The target is an SDR family NAD(P)-dependent oxidoreductase from Vibrio, possibly a single domain of it.

Target sequence: MIVITGASSGLGAELAKLYDAEGKATYLTGRSESKLSTVTNCLSNNVGYRACDLASHQEVEQLFEQLDSIPSTVVHSAVCGFLS

Starting antibody Fv, numbered sequentially along its heavy (H:) and light (L:) chains: VH: QVQLVQSGAEVKKPGASVKVSCKASGYTFTDQRISWVRQAPGQGIEWMGWISPYAGKTNYAQKVQGRVTMTTDRSTSTAYMDLRSLRSDDTAVYYCARDNREKSDGFYYPWAIDVWGQGTTVTVSS VL: DVVMTQSPLSLPVTLGQPASISCRSSQSLLDFFSDRSLNWFQQRPGQSPRRLIYKASDRDSGVPDRFSGSGSGTDFTLKISRVEAEDVGFYYCMQRLVGTLTFGGGTKVEIK

A model of the two together, with the target as the first chain:
Amino acid sequence: MIVITGASSGLGAELAKLYDAEGKATYLTGRSESKLSTVTNCLSNNVGYRACDLASHQEVEQLFEQLDSIPSTVVHSAVCGFLS
Amino acid sequence: QVQLVQSGAEVKKPGASVKVSCKASGYTFTDQRISWVRQAPGQGIEWMGWISPYAGKTNYAQKVQGRVTMTTDRSTSTAYMDLRSLRSDDTAVYYCARDNREKSDGFYYPWAIDVWGQGTTVTVSS
Amino acid sequence: DVVMTQSPLSLPVTLGQPASISCRSSQSLLDFFSDRSLNWFQQRPGQSPRRLIYKASDRDSGVPDRFSGSGSGTDFTLKISRVEAEDVGFYYCMQRLVGTLTFGGGTKVEIK
Repeated sequence: MIVITGASSGLGAELAKLYDAEGKATYLTGRSESKLSTVTNCLSNNVGYRACDLASHQEVEQLFEQLDSIPSTVVHSAVCGFLS
Repeated sequence: QVQLVQSGAEVKKPGASVKVSCKASGYTFTDQRISWVRQAPGQGIEWMGWISPYAGKTNYAQKVQGRVTMTTDRSTSTAYMDLRSLRSDDTAVYYCARDNREKSDGFYYPWAIDVWGQGTTVTVSS
Repeated sequence: DVVMTQSPLSLPVTLGQPASISCRSSQSLLDFFSDRSLNWFQQRPGQSPRRLIYKASDRDSGVPDRFSGSGSGTDFTLKISRVEAEDVGFYYCMQRLVGTLTFGGGTKVEIK
């Protein structure tokens, strides 16, 4: 499973499309729920998304605690996601 | 209330095409996919594909790849399924269904079919 | 492709008695989040299908308590604790792993 941070638009959204075209399962996160919904609606292999305020330590911690039990590659496409 | 209302029954000859419409109401049309399925007389349900109304992205079942085109008209909240080169074994009731993503306070939401249209009977006979 | 196999194909039942329908998948339906990607649909005579159960065991809104789903991995069961006349019709399981949907062949429930 490929976890993409900053996936609401820009590079992150394009990376999501590329991994999806390769048949990879994707999980997307970013600040805008409506933009995440839009991006994932067009993906064939997306397993879900979650809006997450990457400036909120609690939200980031909660997100990755639940994802930690799943074999995943994390792709950071935004600078703020790098700080976690 | 979420509703999917389909076009009326059609009778076609082999080699013709059919285009079935599915008008959606009661939700934001571009937020959810529309899946198309069919049910031949006395048979089970066969998935044909889905369309995302936002960008027109489609995913067709292999069995109908090359004969089916799914489209949407966002201004009328209507999905279309066009099946070409009809054969007698395409005789079926065709359904559209909302392929919904449930929002959850969890960190995932699976896709699920939840609401079905009333069905459109397509009869292909020589 | 994930193949879904239902049994029995026909299930005559007596009113007020329990009914049980089996669904087997050719591969595990456990998704990445340990949820079970199995749904059950009811199709009453002359009507379109209606969702009864999702995630193998969760009842949809407005579904009576007499319907229950269970199972995991590849083997799943829909139970009706007491069959009522309105329960006549066809029942289908459906798998919903990423990207694809496949249905079971269906089970016809009818009153003896």

However plausible they seem, the structures and binding effects described here are computed, not measured.

## Design 1: H:107

Changing F to N at position H:107, in CDR-H3, is predicted to make the antibody bind more tightly. The starting antibody has no reliable placement on the target, whereas H:N107 hydrogen bonds to target Y27 and Q66 and rests against Y27 and R50. An amide can donate and accept hydrogen bonds, which probably suits these polar neighbours better than a phenyl ring does. This becomes the working design.

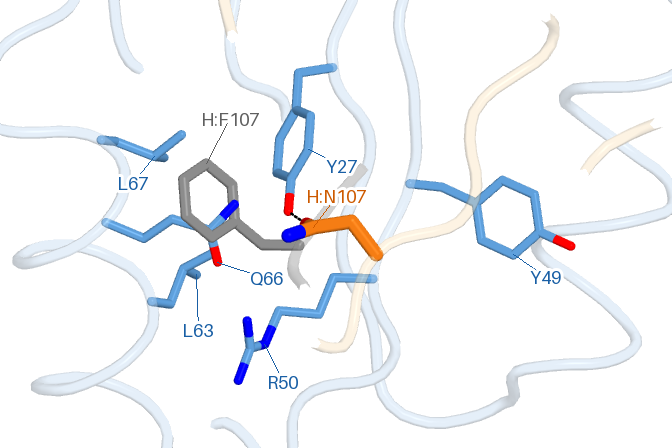
F to N at position H:107, with the old side chain gray, the new one orange and target residues, including Y27, R50 and Q66, blue. Throughout, dashed lines are the polar contacts of just the one model drawn; the description keeps to bonds found in a majority of the models.

## Design 2: H:33 and H:107

With R to T at position H:33 and N to L at position H:107, the design is predicted to bind far more weakly. In the working design, H:R33 of CDR-H1 hydrogen bonds to the target backbone at N41 and L43. Threonine is probably too short to do so, and leucine cannot reproduce the amide bonds of H:N107. Either loss could explain why the complex becomes uncertain. Neither change is kept.

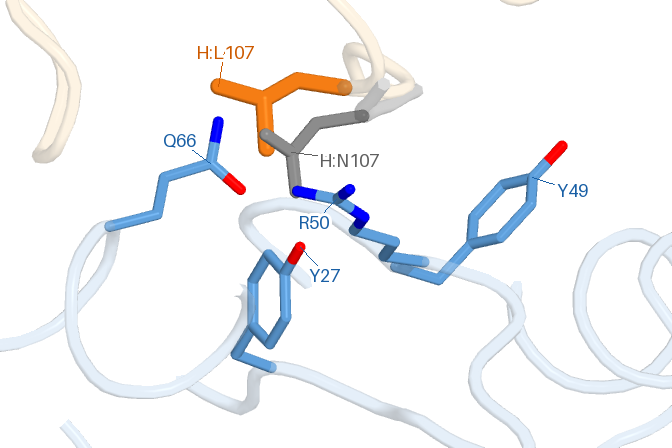
N to L at position H:107, beside target Y27, R50 and Q66.

## Design 3: H:57 and L:32

This design combines K to R at position H:57 with F to I at position L:32, and is predicted to bind more weakly. H:K57, in CDR-H2, hydrogen bonds to the backbone of target C42, while L:F32, in CDR-L1, covers a hydrophobic patch of target M1, A25, V47 and I70. Isoleucine may cover that patch less well, but the variant yields no dependable structure and the arginine could also be responsible. Both are dropped.

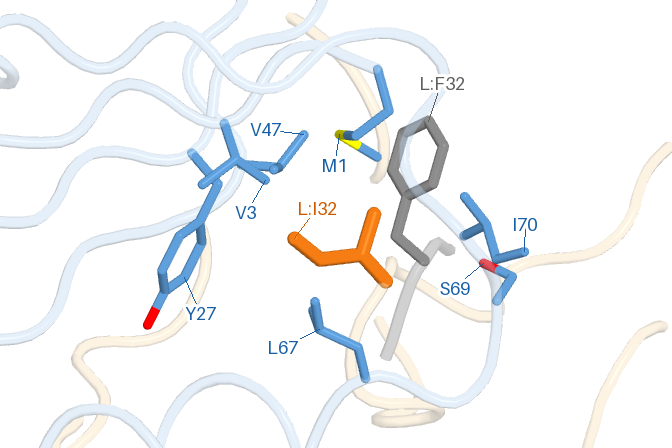
F to I at position L:32, near target M1, V47 and I70.

## Design 4: H:52 and H:105

Changing S to R at position H:52 and D to E at position H:105 gives much weaker predicted binding. The small H:S52 sits against target N41 and hydrogen bonds to it, so arginine may not fit. H:D105 bonds to target R50 through its own backbone, which glutamate could in principle preserve. No clear binding mode remains to separate the effects, and the working design stands.

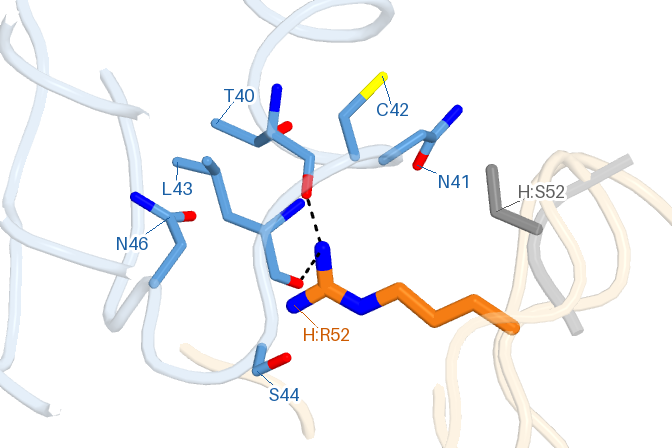
S to R at position H:52, with target T40, N41 and C42.

## Design 5: H:55

After a change of A to V at position H:55, the antibody is predicted to bind about as tightly as before. This CDR-H2 alanine only grazes target C42, and valine makes fuller contact. However, H:D31 and H:R33 lose hydrogen bonds to target N41, which may cancel the gain. Alanine stays.

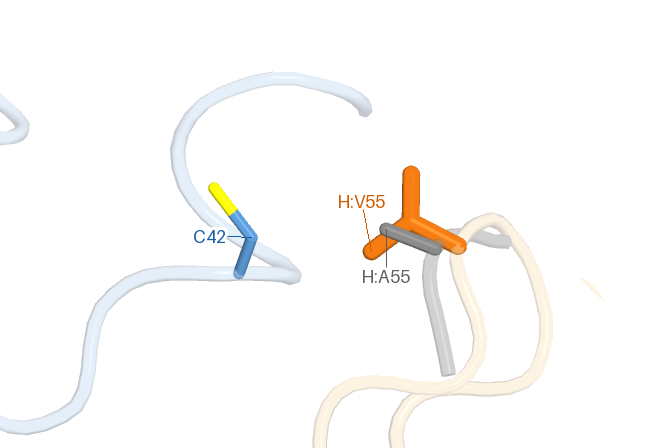
A to V at position H:55, next to target C42.

## Design 6: H:31 and H:107

The design with D to Y at position H:31 and N to W at position H:107 is predicted to bind more weakly. It cannot be placed with confidence. H:D31 uses its backbone to bond to target N41, so its side chain may matter little. Tryptophan is much larger than asparagine and probably cannot bond to both target Y27 and Q66, though its effect is not isolated. Both changes are discarded.

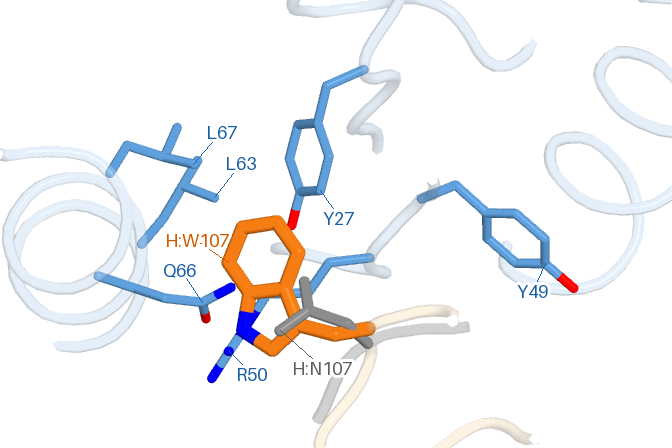
N to W at position H:107, with the variant laid onto the earlier design's pose near target Y27, R50 and Q66.

## Design 7: L:32

A change of F to Y at position L:32 tightens predicted binding. The ring still lies against target A25 and V47, though no longer against M1 and I70. The gains appear elsewhere: H:Y54 meets target N41, H:R101 hydrogen bonds to target Y49, and H:K103 forms a salt bridge with target E33. Meanwhile H:D31 and H:R33 lose bonds to target N41. The added hydroxyl may therefore act by shifting how the whole antibody sits. This is the new working design.

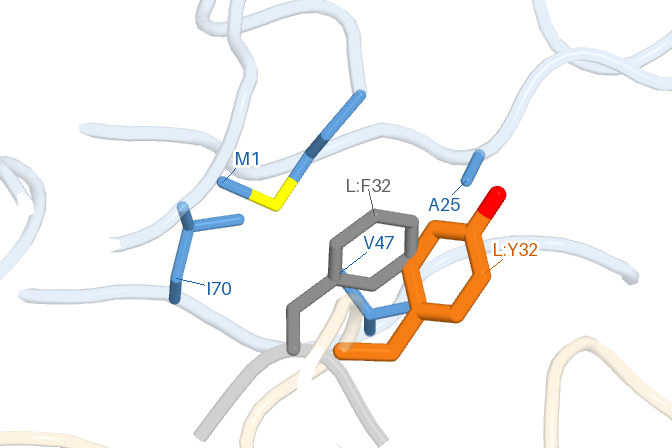
F to Y at position L:32, among target M1, A25, V47 and I70.

## Design 8: H:55

Repeated on the new working design, A to V at position H:55 is predicted to weaken binding. Valine again presses on target C42, and H:K57 gains a salt bridge to target D20 and a bond to the C42 backbone. Yet H:R33 loses its bond to the backbone of target T40, and L:V98 leaves target A25. These losses may outweigh the gains, and valine is not kept. The same change can fare differently in a different background.

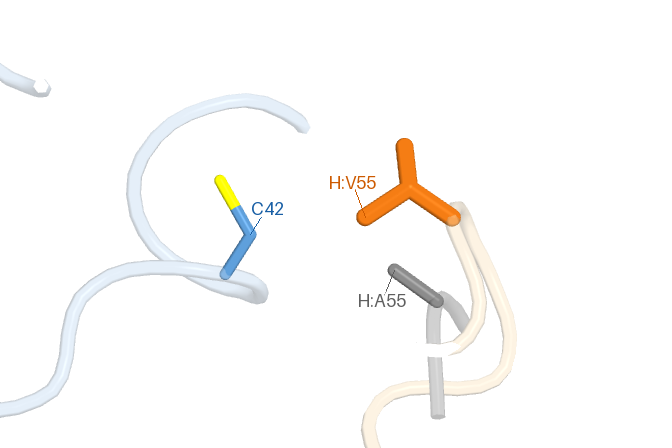
A to V at position H:55, shown with target C42.

## Design 9: L:33

With F to Y at position L:33, the antibody is predicted to bind far more weakly. L:F33 nestles among target M1, Y27, L67 and I70, whereas the variant finds no convincing placement. A likely reason is that the hydroxyl would have to shed water in a largely nonpolar site without gaining a partner. Unlike its neighbour L:32, this position keeps phenylalanine.

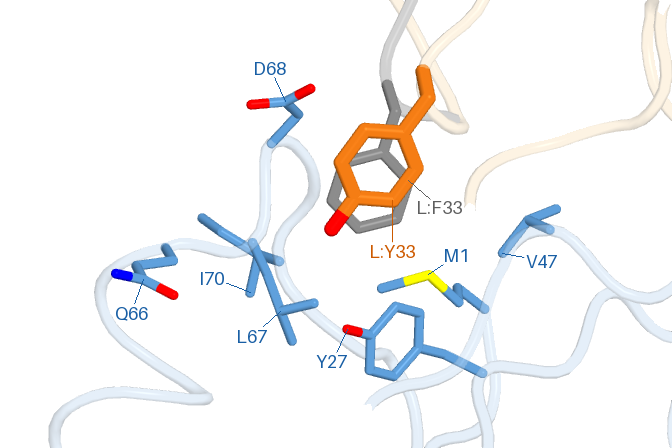
F to Y at position L:33, among target M1, Y27, L67 and I70.

## Design 10: H:101 and H:105

Together, R to Y at position H:101 and D to G at position H:105 give a design predicted to bind more tightly. H:R101 hydrogen bonds to target S37, T40 and Y49; tyrosine instead lies against T40, N46 and Y49 and bonds to N46. Glycine gives up the backbone bond to target R50 and hardly contacts it. Among other shifts, H:W50 reaches target L43 and the H:K103 salt bridge disappears. Ring packing, a more flexible CDR-H3, or both may account for the gain. Both changes join the working design.

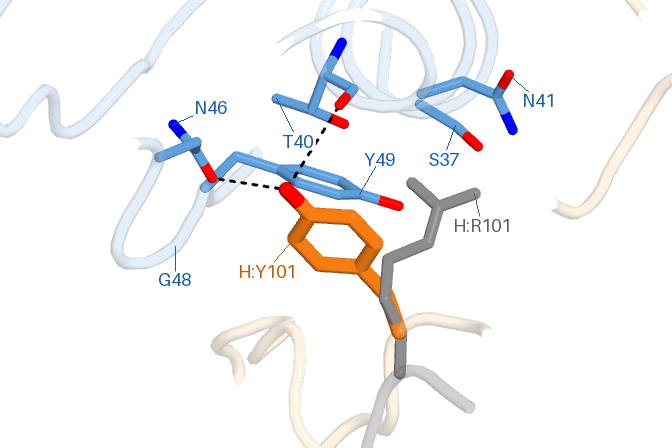
R to Y at position H:101, with target S37, T40, N46 and Y49.

## Design 11: H:107 and L:32

Changing N to F at position H:107 and Y to F at position L:32 makes predicted binding much weaker. Both phenylalanines contact the target, but H:107 loses its hydrogen bonds to target Y27 and Q66, and L:32 loses a backbone bond that the working design makes with target D68. Extra packing apparently cannot replace these bonds. The result agrees with designs 1 and 7, and the working design is retained.

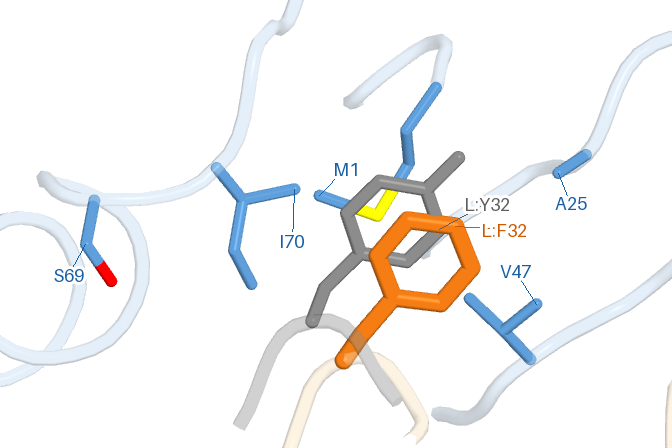
Y to F at position L:32, near target M1, A25, V47 and I70.

## Design 12: H:101 and L:97

This design carries Y to M at position H:101 and L to Q at position L:97, and is predicted to bind more weakly. Methionine keeps contact with target Y49 but loses T40 and N46, including the hydrogen bond. L:L97, in CDR-L3, only brushes target V47, and glutamine makes no lasting contact. The missing tyrosine seems the likelier cause, though it is not tested alone. Neither change goes forward.

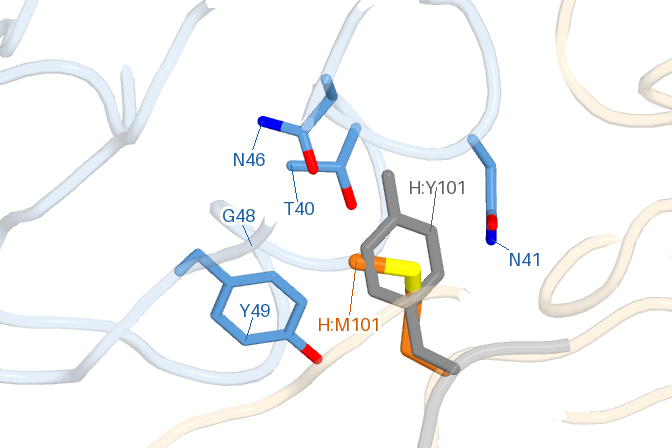
Y to M at position H:101, beside target T40, N46 and Y49.

## Design 13: H:108

Changing Y to L at position H:108 weakens predicted binding. Leucine preserves the backbone hydrogen bond with target Y49 and still touches E33 and Y49, but lacks both the aromatic ring and the hydroxyl that bonds to E33. Either could matter, and a regained salt bridge from H:K103 to target E33 does not compensate. The working design keeps tyrosine.

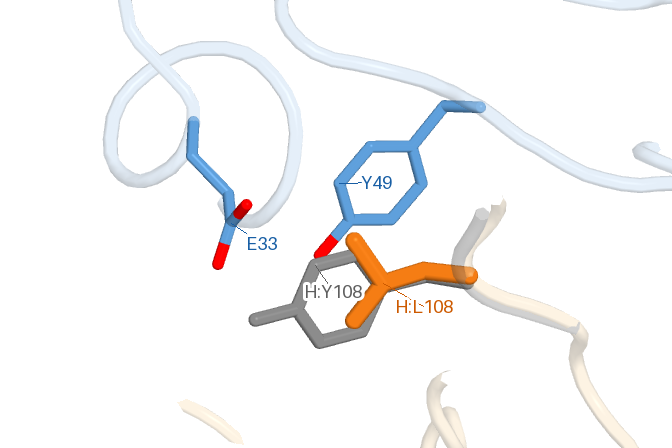
Y to L at position H:108, with target E33 and Y49.

## Design 14: H:57 and H:108

With K to V at position H:57 and Y to F at position H:108, the antibody is predicted to bind more tightly. Valine stays against target C42 but loses the bond to its backbone and the salt bridge to target D20. Phenylalanine keeps the contacts of tyrosine except the hydrogen bond to target E33. Alongside design 13, this suggests that the ring matters more than the hydroxyl. The contacts do not explain the gain, and neither change can be credited alone. Both are carried forward.

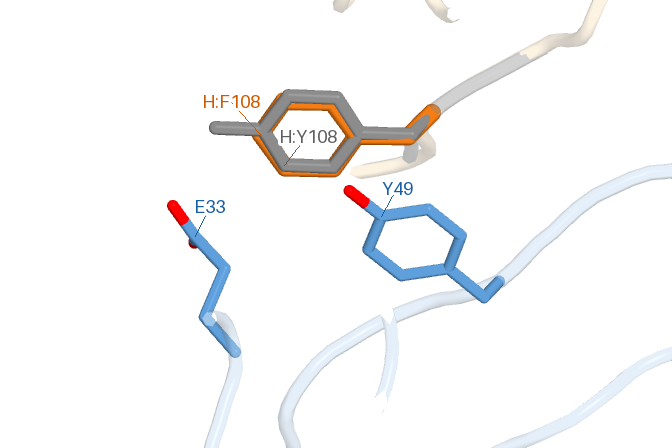
Y to F at position H:108, with target E33 and Y49.

## Design 15: H:109

A change of Y to L at position H:109 leaves predicted binding essentially unchanged. Tyrosine only skims target V47, and leucine is similarly peripheral to V47 and G48, while L:F33 loses contact with target L67. This CDR-H3 side chain seems to contribute little, and the change is not adopted.

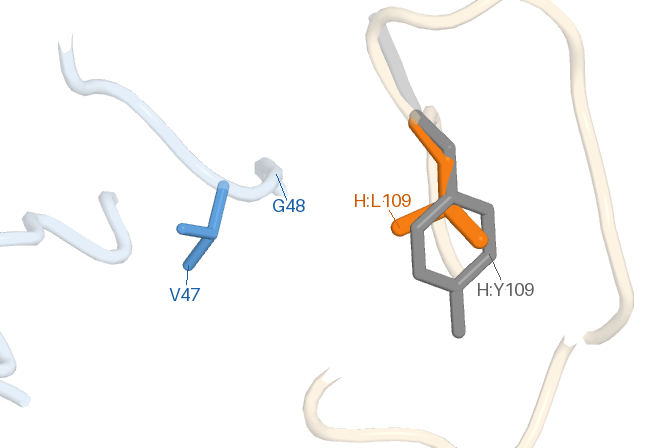
Y to L at position H:109, near target V47 and G48.

## What this target wants

Design 14 is the best overall and is predicted to bind far more tightly than the starting antibody. It carries H:V57, H:Y101, H:G105, H:N107, H:F108 and L:Y32.

Final sequence: VH: QVQLVQSGAEVKKPGASVKVSCKASGYTFTDQRISWVRQAPGQGIEWMGWISPYAGVTNYAQKVQGRVTMTTDRSTSTAYMDLRSLRSDDTAVYYCARDNYEKSGGNFYPWAIDVWGQGTTVTVSS VL: DVVMTQSPLSLPVTLGQPASISCRSSQSLLDYFSDRSLNWFQQRPGQSPRRLIYKASDRDSGVPDRFSGSGSGTDFTLKISRVEAEDVGFYYCMQRLVGTLTFGGGTKVEIK

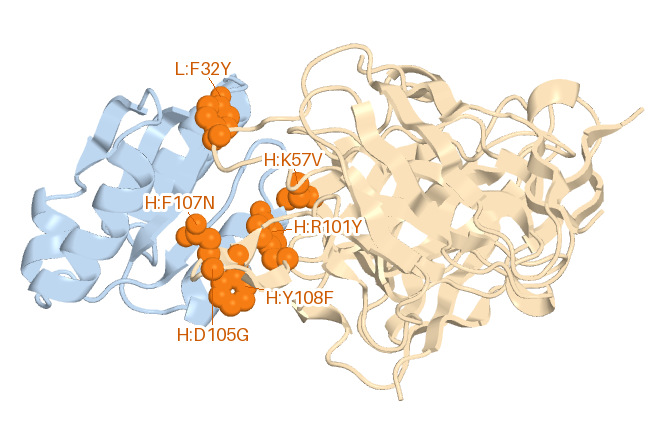
The final complex, with the target pale blue, the antibody pale orange and side chains that differ from the start as orange spheres.

In CDR-H3, the predictions favor a small amide at H:107 that bonds to target Y27 and Q66, tyrosine at H:101 against target T40, N46 and Y49, and an aromatic residue at H:108 whose backbone pairs with target Y49. In CDR-L1, they favor two rings over the hydrophobic patch around target M1 and I70: tyrosine at L:32 and phenylalanine at L:33. CDR-H1 and CDR-H2 hold the target stretch around N41 and C42, where a small hydrogen-bonding residue appears to suit H:52.

The predictions argue against a hydroxyl at L:33 and leucine at H:108, and show no benefit from valine at H:55. Large or nonpolar residues at H:107 also fare poorly. Arginine at H:52, threonine at H:33 and methionine at H:101 deserve caution, although each is tested only alongside another change.